Nanobody designs against a FabZ family dehydratase

Target, a 3-hydroxyacyl-ACP dehydratase of the FabZ family: MIDLSYAPTELPQVLDLVSVDSASAELTLQIQPALVWFQGHFPQTPILPGVVQLNWVRIVAARLWQEHAHWLSTASQLEAIKFQQVIRPGDTVQLHMQLQPDRRRVQFTYFSDAKVFASGRLVAAL

Starting nanobody (VHH): QVQLVESGGGLVQPGRSLRLSCAASGYDISFSLLAWYRQAPGKQRELVASISPLGRTYYADSVKGRFTISRDNGKNTVYLQMNSLKPEDTAVYYCNVMVEDYWGQGTQVTVSS

Here is the predicted structure of the unmutated complex.
């Protein structure tokens, strides 16, 4: 099971992982209130920054698919990024990722129940 | 052209079962979050159930234990098995591809004596 507890103020807690094959994964994440990303963002209305959500996709994908980590960790080109609903301290969210190695691309969706928080694709240069 | 086509609706007595199907064409649903919604006359459309690409499910409290969402990615189809139907389940049922916001035309389910 992937373990992110080495950086508990910067990374979410992984509660569950489902992996069907070498290119698909779904995680259940606990968005703990102690994450540094809520400090000053924003007073009285703490929300998880969009850039943090994208960076977590890079980090988690690189840990899950180590043979692709060299391009996953630097995948900075954004395609079809949507931030539809805010993620707040204490939320439990699911993250689905679909790797397309031939295109150096990872598609992601943050969701819970029928609520979509964010979605899009991260792409690395070939 | 993306098309979602629901089928399997009808008129049934309380306590009976129906199975809805939603076949997608023009779009591969294998990596999509999928949902069934319903709308009764004069009411807002409401979520009934959802299913993730890897099979994680969610159900509204009003249908939990009676309804089951499933998917068959090979047939590009999502299903809703509706057991122990009640008059309050009467509605038009819609399938939905959540992120891309594709909707079917709906299928009528009527539960009455």
């Amino acid at each position: 099971m992937i373990d992110l507890s080495y950086a508990p103020t910067e990374l979410p807690q992984v509660l569950d992982l489902v992996s069907v094959d070498s290119a698909s994964a779904e995680l259940t994440l606990q968005i703990q209130p102690a994450l540094v990303w809520f400090q000053g963002h924003f007073p009285q209305t703490p929300i998880l920054p969009g850039v943090v959500q994208l960076n977590w996709v890079r980090i988690v994908a690189a840990r899950l698919w180590q043979e692709h980590a060299h391009w996953l960790s630097t995948a900075s080109q954004l395609e079809a990024i949507k931030f539809q609903q805010v993620i707040r301290p204490g939320d439990t969210v699911q993250l689905h990722m679909q790797l397309q190695p031939d295109r150096r691309r990872v598609q992601f969706t943050y969701f819970s129940d029928a609520k979509v928080f964010a979605s899009g694709r991260l792409v690395a240069a070939l | 052209q993306v098309q979602l086509v629901e089928s399997g609706g009808g008129l049934v007595q309380p306590g009976r079962s129906l199975r809805l199907s939603c076949a997608a064409s023009g779009y591969d649903i294998s990596f999509s979050l999928l949902a069934w919604y319903r709308q009764a006359p004069g009411k807002q459309r409401e979520l009934v159930a959802s299913i993730s690409p890897l099979g994680r499910t969610y159900y509204a409290d009003s249908v939990k234990g009676r309804f089951t969402i499933s998917r068959d990615n090979g047939k590009n189809t999502v299903y809703l098995q509706m057991n122990s139907l009640k008059p309050e389940d009467t509605a038009v049922y819609y399938c939905n591809v959540m992120v891309e916001d594709y909707w079917g035309q709906g299928t009528q389910v009527t539960v009455s004596s």

The site lies mostly on the target's strands, where nonpolar side chains such as Val18, Phe111 and Val116 mix with polar ones such as Glu26, His96 and Gln98. Loops add Val20, Asp113 and Ala114. The starting binder meets this surface with all three CDR loops and its framework residue Leu47. Numbering is sequential along each chain and follows no antibody scheme.

All structures and outcomes here are model predictions; none comes from an experiment. Each design is made from and compared with the reference, the best design so far, which at first is the starting nanobody.

1. Four CDR2 mutations come together: arginine in place of Ser52, threonine in place of both Pro53 and Tyr58, and valine in place of Leu54. The result is a large predicted loss. The original residues touch the target from Val18 and Val20 across Glu26, His96 and Phe111 to Asp113. The variant cannot be placed reliably, and no single mutation can be blamed.

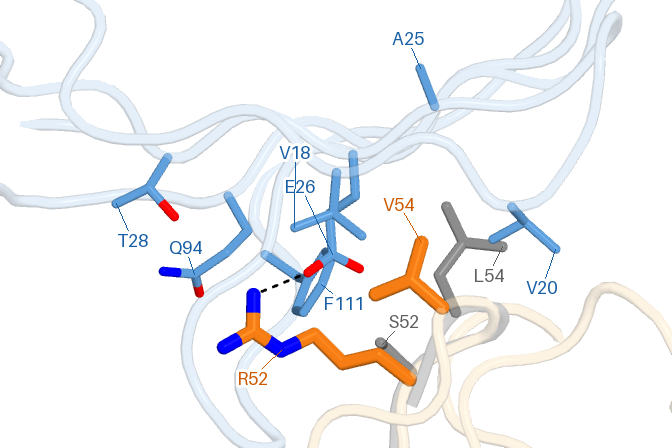
Valine in place of Leu54 and arginine in place of Ser52, with old side chains gray, new ones orange, and target residues, including Val18, Glu26 and Phe111, blue. The close-ups each come from a single predicted structure, whose polar contacts are dashed; only those that persist from model to model count as bonds in the text.

2. Alanine in place of Ser52 is predicted to strengthen binding. It keeps the contact with target Phe111 but gives up serine's hydrogen bond to target Glu26, against which binder Arg56 now packs. The arginine may compensate for the missing hydroxyl. This design becomes the reference.

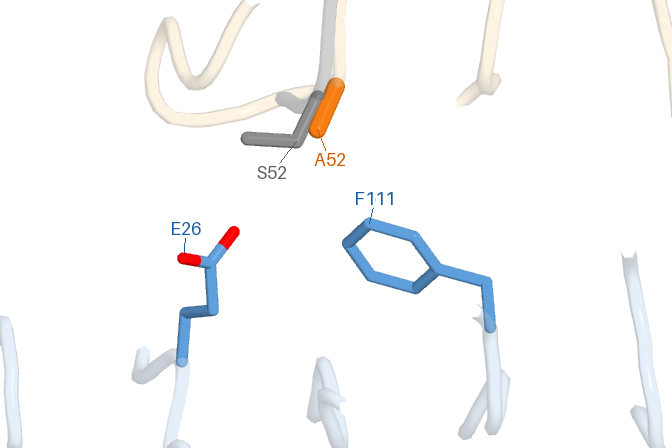
Alanine in place of Ser52, beside target Glu26 and Phe111.

3. With alanine in place of Leu33, glutamate in place of Leu54, lysine in place of Arg56 and asparagine in place of Tyr58, predicted binding is much weaker. In the reference, Leu33 of CDR1 rests on target Thr109 and Phe111, and Arg56 forms a salt bridge with target Glu26. No dependable complex emerges for the variant. Lost nonpolar surface and a new negative charge near that glutamate are plausible causes, but cannot be separated.

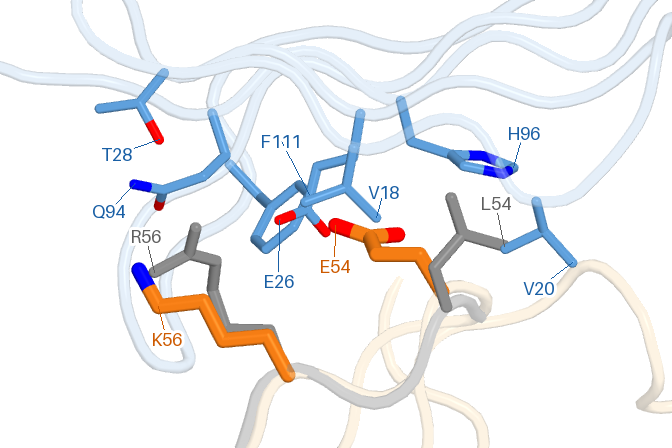
Glutamate in place of Leu54 and lysine in place of Arg56, laid onto the earlier design's pose near target Val18, Glu26 and Thr28.

4. Serine in place of Leu54 is computed to be unfavorable. Leucine covers a target patch formed by Val18, Val20, Ser24, Ala25, Glu26 and His96. Serine reaches only Glu26, to which it hydrogen-bonds, and binder Met98 also loses touch with target Val116. The new bond apparently does not repay the lost packing.

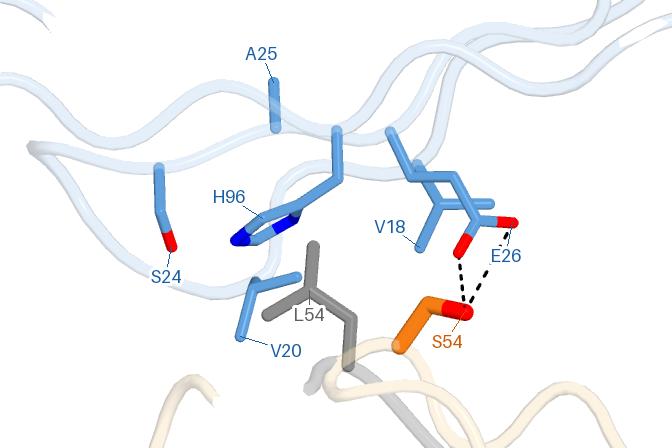
Serine in place of Leu54, with target Val18, Val20, Glu26 and His96.

5. Arginine in place of Tyr58 brings a large predicted loss. Like tyrosine, it lies against target Asp113, and it adds a salt bridge to that residue. The contacts do not explain the result, a reminder that a new charge pair need not improve an interface.

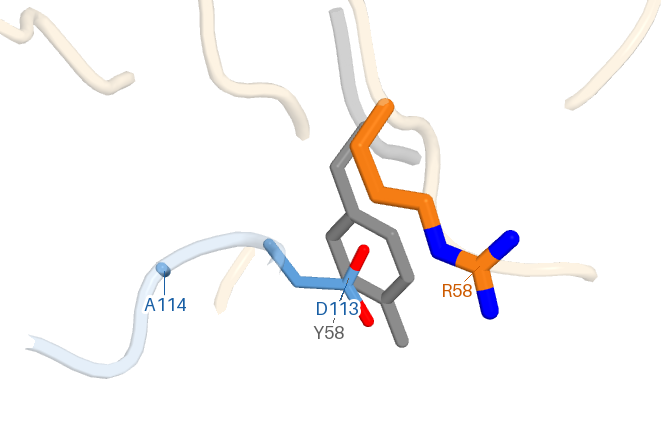
Arginine in place of Tyr58, next to target Asp113 and Ala114.

6. Histidine in place of Leu54 is predicted to weaken binding greatly. The binder's position becomes uncertain, so no new contacts can be read. A rigid, polar ring is probably a poor match for the surface that leucine covers at target Val18 and Val20.

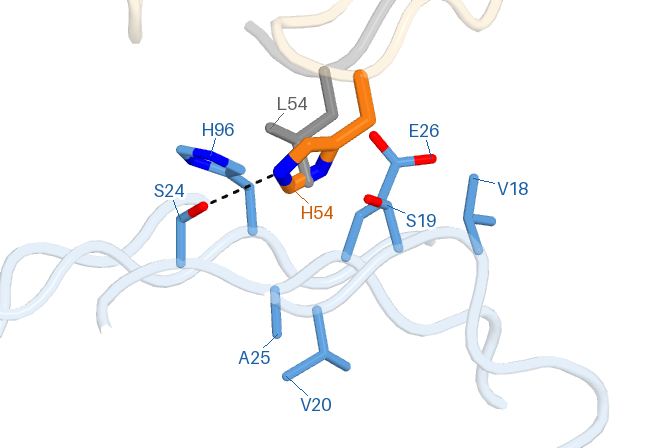
Histidine in place of Leu54, among target Val18, Val20, Glu26 and His96.

7. This design has tyrosine in place of Phe31, valine in place of Leu33, proline in place of Arg56 and phenylalanine in place of Tyr58, and is computed to be strongly unfavorable. It yields no trustworthy pose. Proline cannot reproduce arginine's salt bridge to target Glu26 or hydrogen bond to target Thr28, though the CDR1 mutations, facing target Gln98, Thr109 and Phe111, may also contribute.

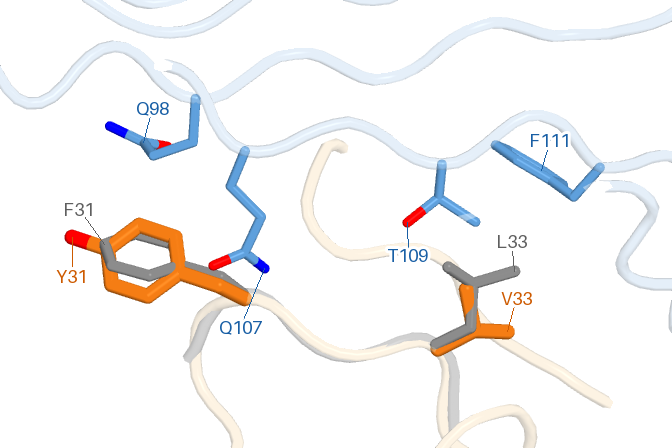
Tyrosine in place of Phe31 and valine in place of Leu33, overlaid on the earlier design's pose by target Gln98, Thr109 and Phe111.

8. Predicted binding is far weaker with phenylalanine in place of Leu54. The nanobody no longer settles convincingly on the target. Both side chains are hydrophobic, so the patch around target Val18, Ala25 and His96 seems to select for size and shape as well.

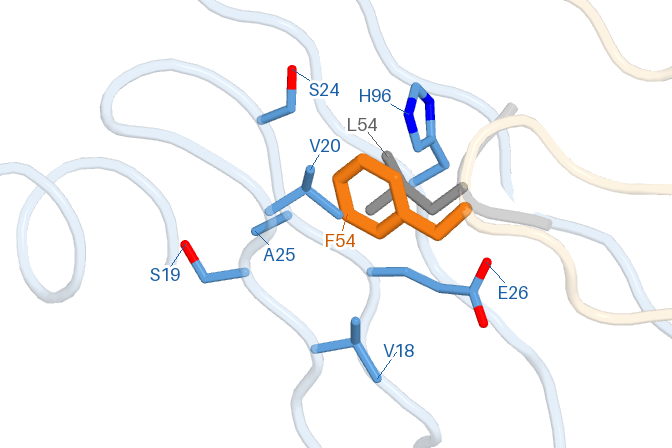
Phenylalanine in place of Leu54, near target Val18, Val20, Ala25 and His96.

9. Phenylalanine in place of Met98, in CDR3, gives a large predicted loss. The ring keeps methionine's contacts with target Ala114 and Val116, but binder Leu33 loses target Thr109, and binder Val99 loses target Val116 and Ser119. The stiffer, bulkier side chain may hold its neighbors away from the surface.

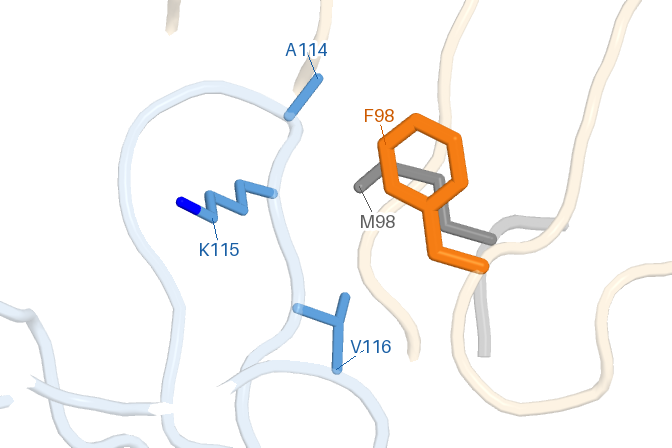
Phenylalanine in place of Met98, beside target Ala114, Lys115 and Val116.

10. Asparagine in place of Arg56 is computed to be highly unfavorable. Arginine pairs with target Glu26, hydrogen-bonds to target Thr28 and leans on target Gln94. The variant has no reliable binding geometry, presumably because a short, neutral amide offers neither the reach nor the charge.

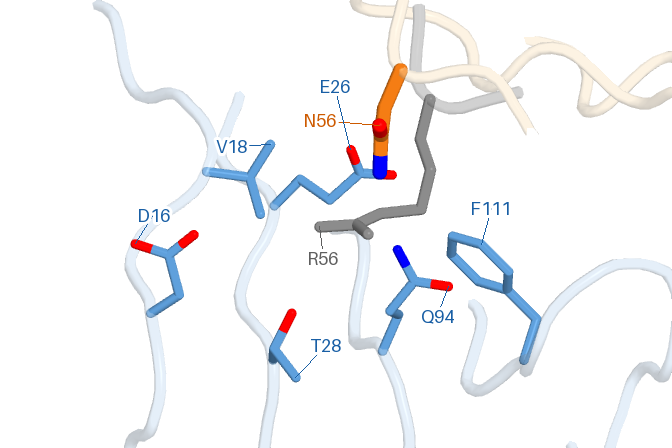
Asparagine in place of Arg56, with target Asp16, Glu26, Thr28 and Gln94.

11. Methionine in place of Phe31, tyrosine in place of Ser50, glutamine in place of Pro53 and tryptophan in place of Tyr58 are together predicted to weaken binding sharply. In the reference, Ser50 hydrogen-bonds to the backbone of target Asp113, and Pro53 sits against target His96. The larger CDR2 side chains could crowd this close approach, but the modelled complex is too uncertain to tell.

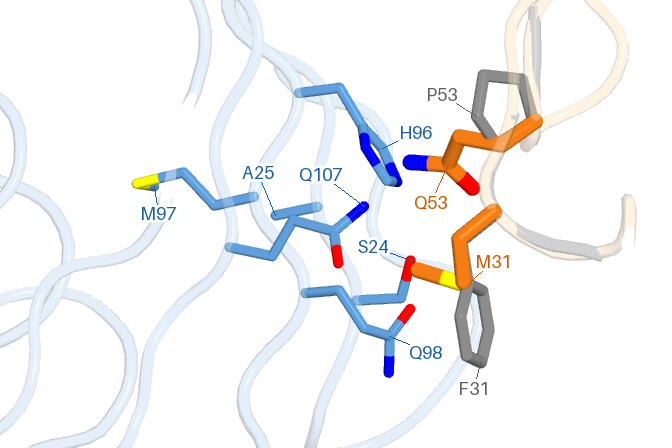
Methionine in place of Phe31 and glutamine in place of Pro53, laid onto the earlier design's pose near target His96 and Gln98.

12. Valine in place of Tyr58 makes predicted binding weaker. Both residues touch target Asp113, so the contacts offer no clear cause. A small, branched side chain may cover this loop less well than a flat ring.

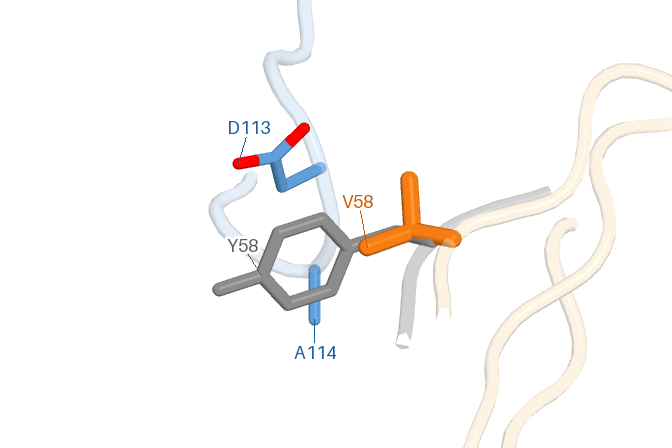
Valine in place of Tyr58, by target Asp113 and Ala114.

13. Leucine in place of Ile29, asparagine in place of Phe31, serine in place of Ala52 and lysine in place of Met98 produce a predicted gain. Binder position 29 has no steady target contact before or after, and Asn31 keeps the contact with target Gln98. Ser52 restores the hydrogen bond to target Glu26, while Lys98 gives up target Val116 and hydrogen-bonds to the backbone of target Ala114. Elsewhere, binder Leu33 trades target Thr109 for Ala114, and binder Arg56 loses its packing against target Glu26 but gains a salt bridge with target Asp16. No one mutation earns the credit, including the reversal of design 2. All four pass into the new reference.

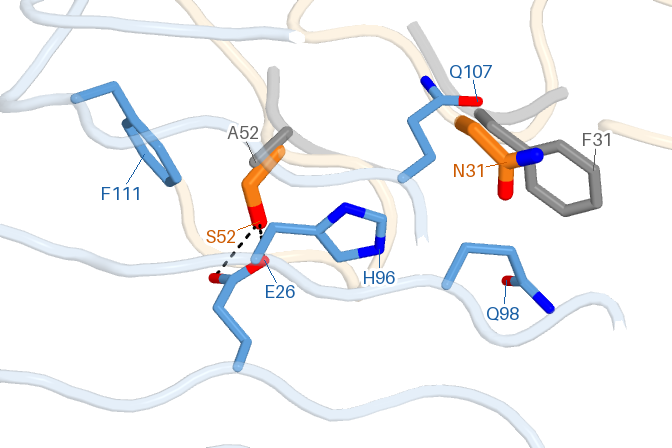
Asparagine in place of Phe31 and serine in place of Ala52, with target Glu26, Gln98 and Phe111.

14. A large predicted loss follows from isoleucine in place of Ser52. Serine fits against target Glu26 and Phe111, whereas the variant finds no credible pose. Alanine also lacks the hydroxyl and was favorable in an earlier reference, so bulk is the likelier problem.

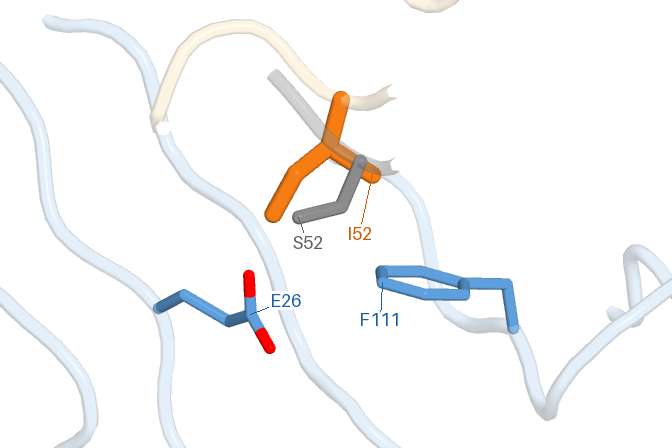
Isoleucine in place of Ser52, next to target Glu26 and Phe111.

15. Isoleucine in place of Leu54 is predicted to weaken binding. In this reference, leucine touches target Ser24, Ala25, Glu26 and His96. Isoleucine keeps only Glu26 of these and lies against target Val18 and Val20. The two side chains are isomers, so the position of the branch appears to matter.

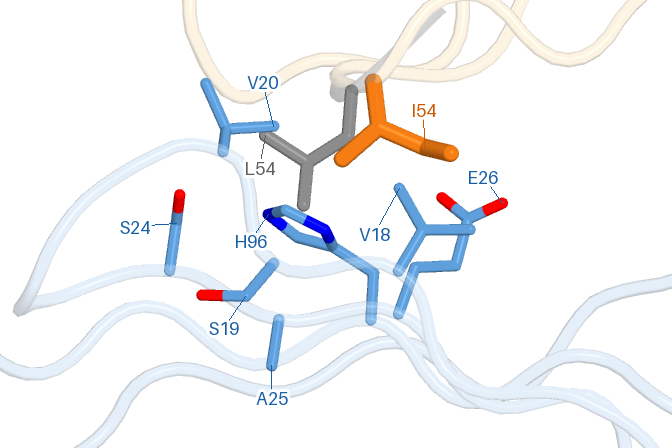
Isoleucine in place of Leu54, among target Val18, Val20, Ser24, Glu26 and His96.

16. Proline in place of Lys98 is computed to be favorable. It stays against target Ala114 without lysine's hydrogen bond, and binder Glu100 gains a salt bridge with target Lys82. Proline restricts the backbone and may hold CDR3 in a shape that suits this pairing. The mutation is carried forward in the reference.

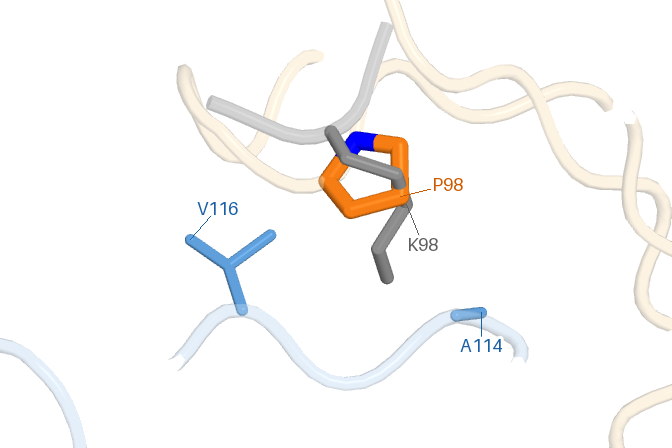
Proline in place of Lys98, beside target Ala114 and Val116.

17. With tyrosine in place of Leu54, predicted binding is much weaker. Leucine here spans the whole target patch, from Val18 and Val20 to His96, while the variant cannot be positioned with confidence. As with histidine and phenylalanine, a ring seems not to fit.

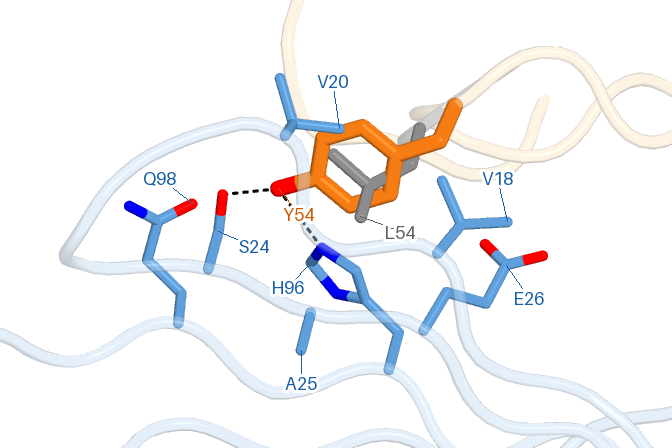
Tyrosine in place of Leu54, near target Val18, Val20, Glu26 and His96.

18. Leucine in place of Pro98 is a predicted loss. It still touches target Ala114, but binder Leu33 no longer does, and target Lys82 loses both its hydrogen bond to the backbone of binder Val99 and its salt bridge with binder Glu100. This supports the idea that proline acts through loop shape.

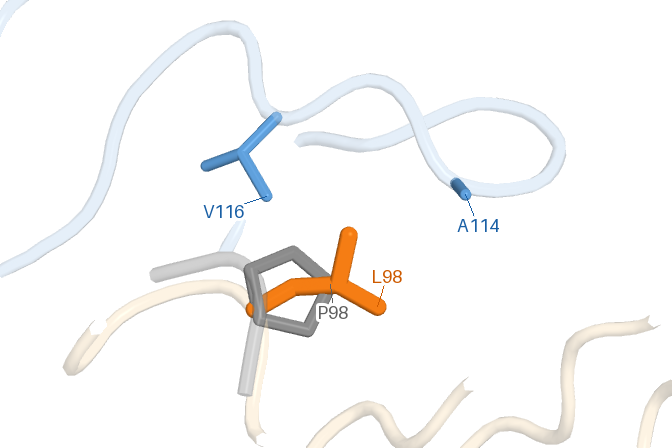
Leucine in place of Pro98, with target Ala114 and Val116.

19. Phenylalanine in place of Tyr58 leaves predicted binding essentially unchanged. Either ring rests on target Asp113, so the hydroxyl looks dispensable, and the loss in design 7 probably comes from its other mutations. The reference keeps tyrosine.

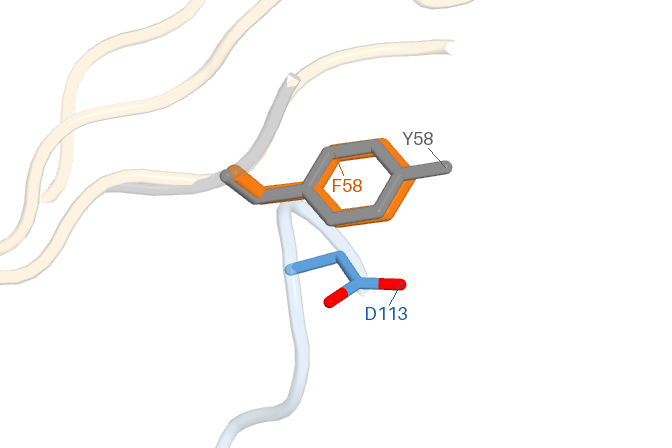
Phenylalanine in place of Tyr58, next to target Asp113.

The best design overall is design 16: QVQLVESGGGLVQPGRSLRLSCAASGYDLSNSLLAWYRQAPGKQRELVASISPLGRTYYADSVKGRFTISRDNGKNTVYLQMNSLKPEDTAVYYCNVPVEDYWGQGTQVTVSS

It differs from the start by leucine in place of Ile29, asparagine in place of Phe31 and proline in place of Met98, with position 52 back at serine. Its predicted binding is much stronger than that of the starting nanobody, and its interface is modelled with confidence.

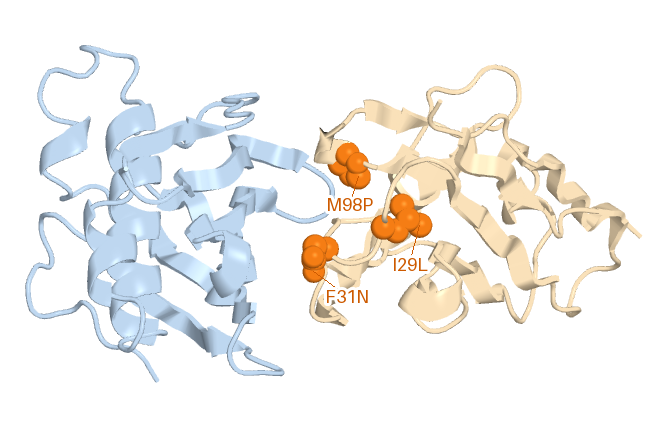
The final complex, with the target pale blue, the binder pale orange and the side chains that differ from the start as orange spheres.

The predictions favor a binder anchored by CDR2. Position 54 wants leucine against the target patch around Val18, Val20 and His96: serine and isoleucine fall short, and every ring tried fares far worse. Position 56 wants the length and charge of arginine, which reaches target Asp16, Glu26 and Thr28. Position 52 should stay small, serine or alanine, beside target Glu26 and Phe111. At position 58, tyrosine or phenylalanine suits target Asp113 better than valine, and far better than arginine. Binder Ser50 and Pro53, like CDR1 positions 31 and 33, also touch the target, but they change only in combinations, so their individual needs remain open.

In CDR3, the predictions favor proline at position 98 against target Ala114, with binder Val99 and Glu100 engaging target Lys82. They argue against phenylalanine or leucine there, each of which keeps its own contacts while other binder residues lose theirs. The other things to avoid are added bulk at positions 52 and 54, a short neutral residue at 56, and giving up a well-fitted leucine or aromatic ring in CDR2 for a single hydrogen bond or salt bridge.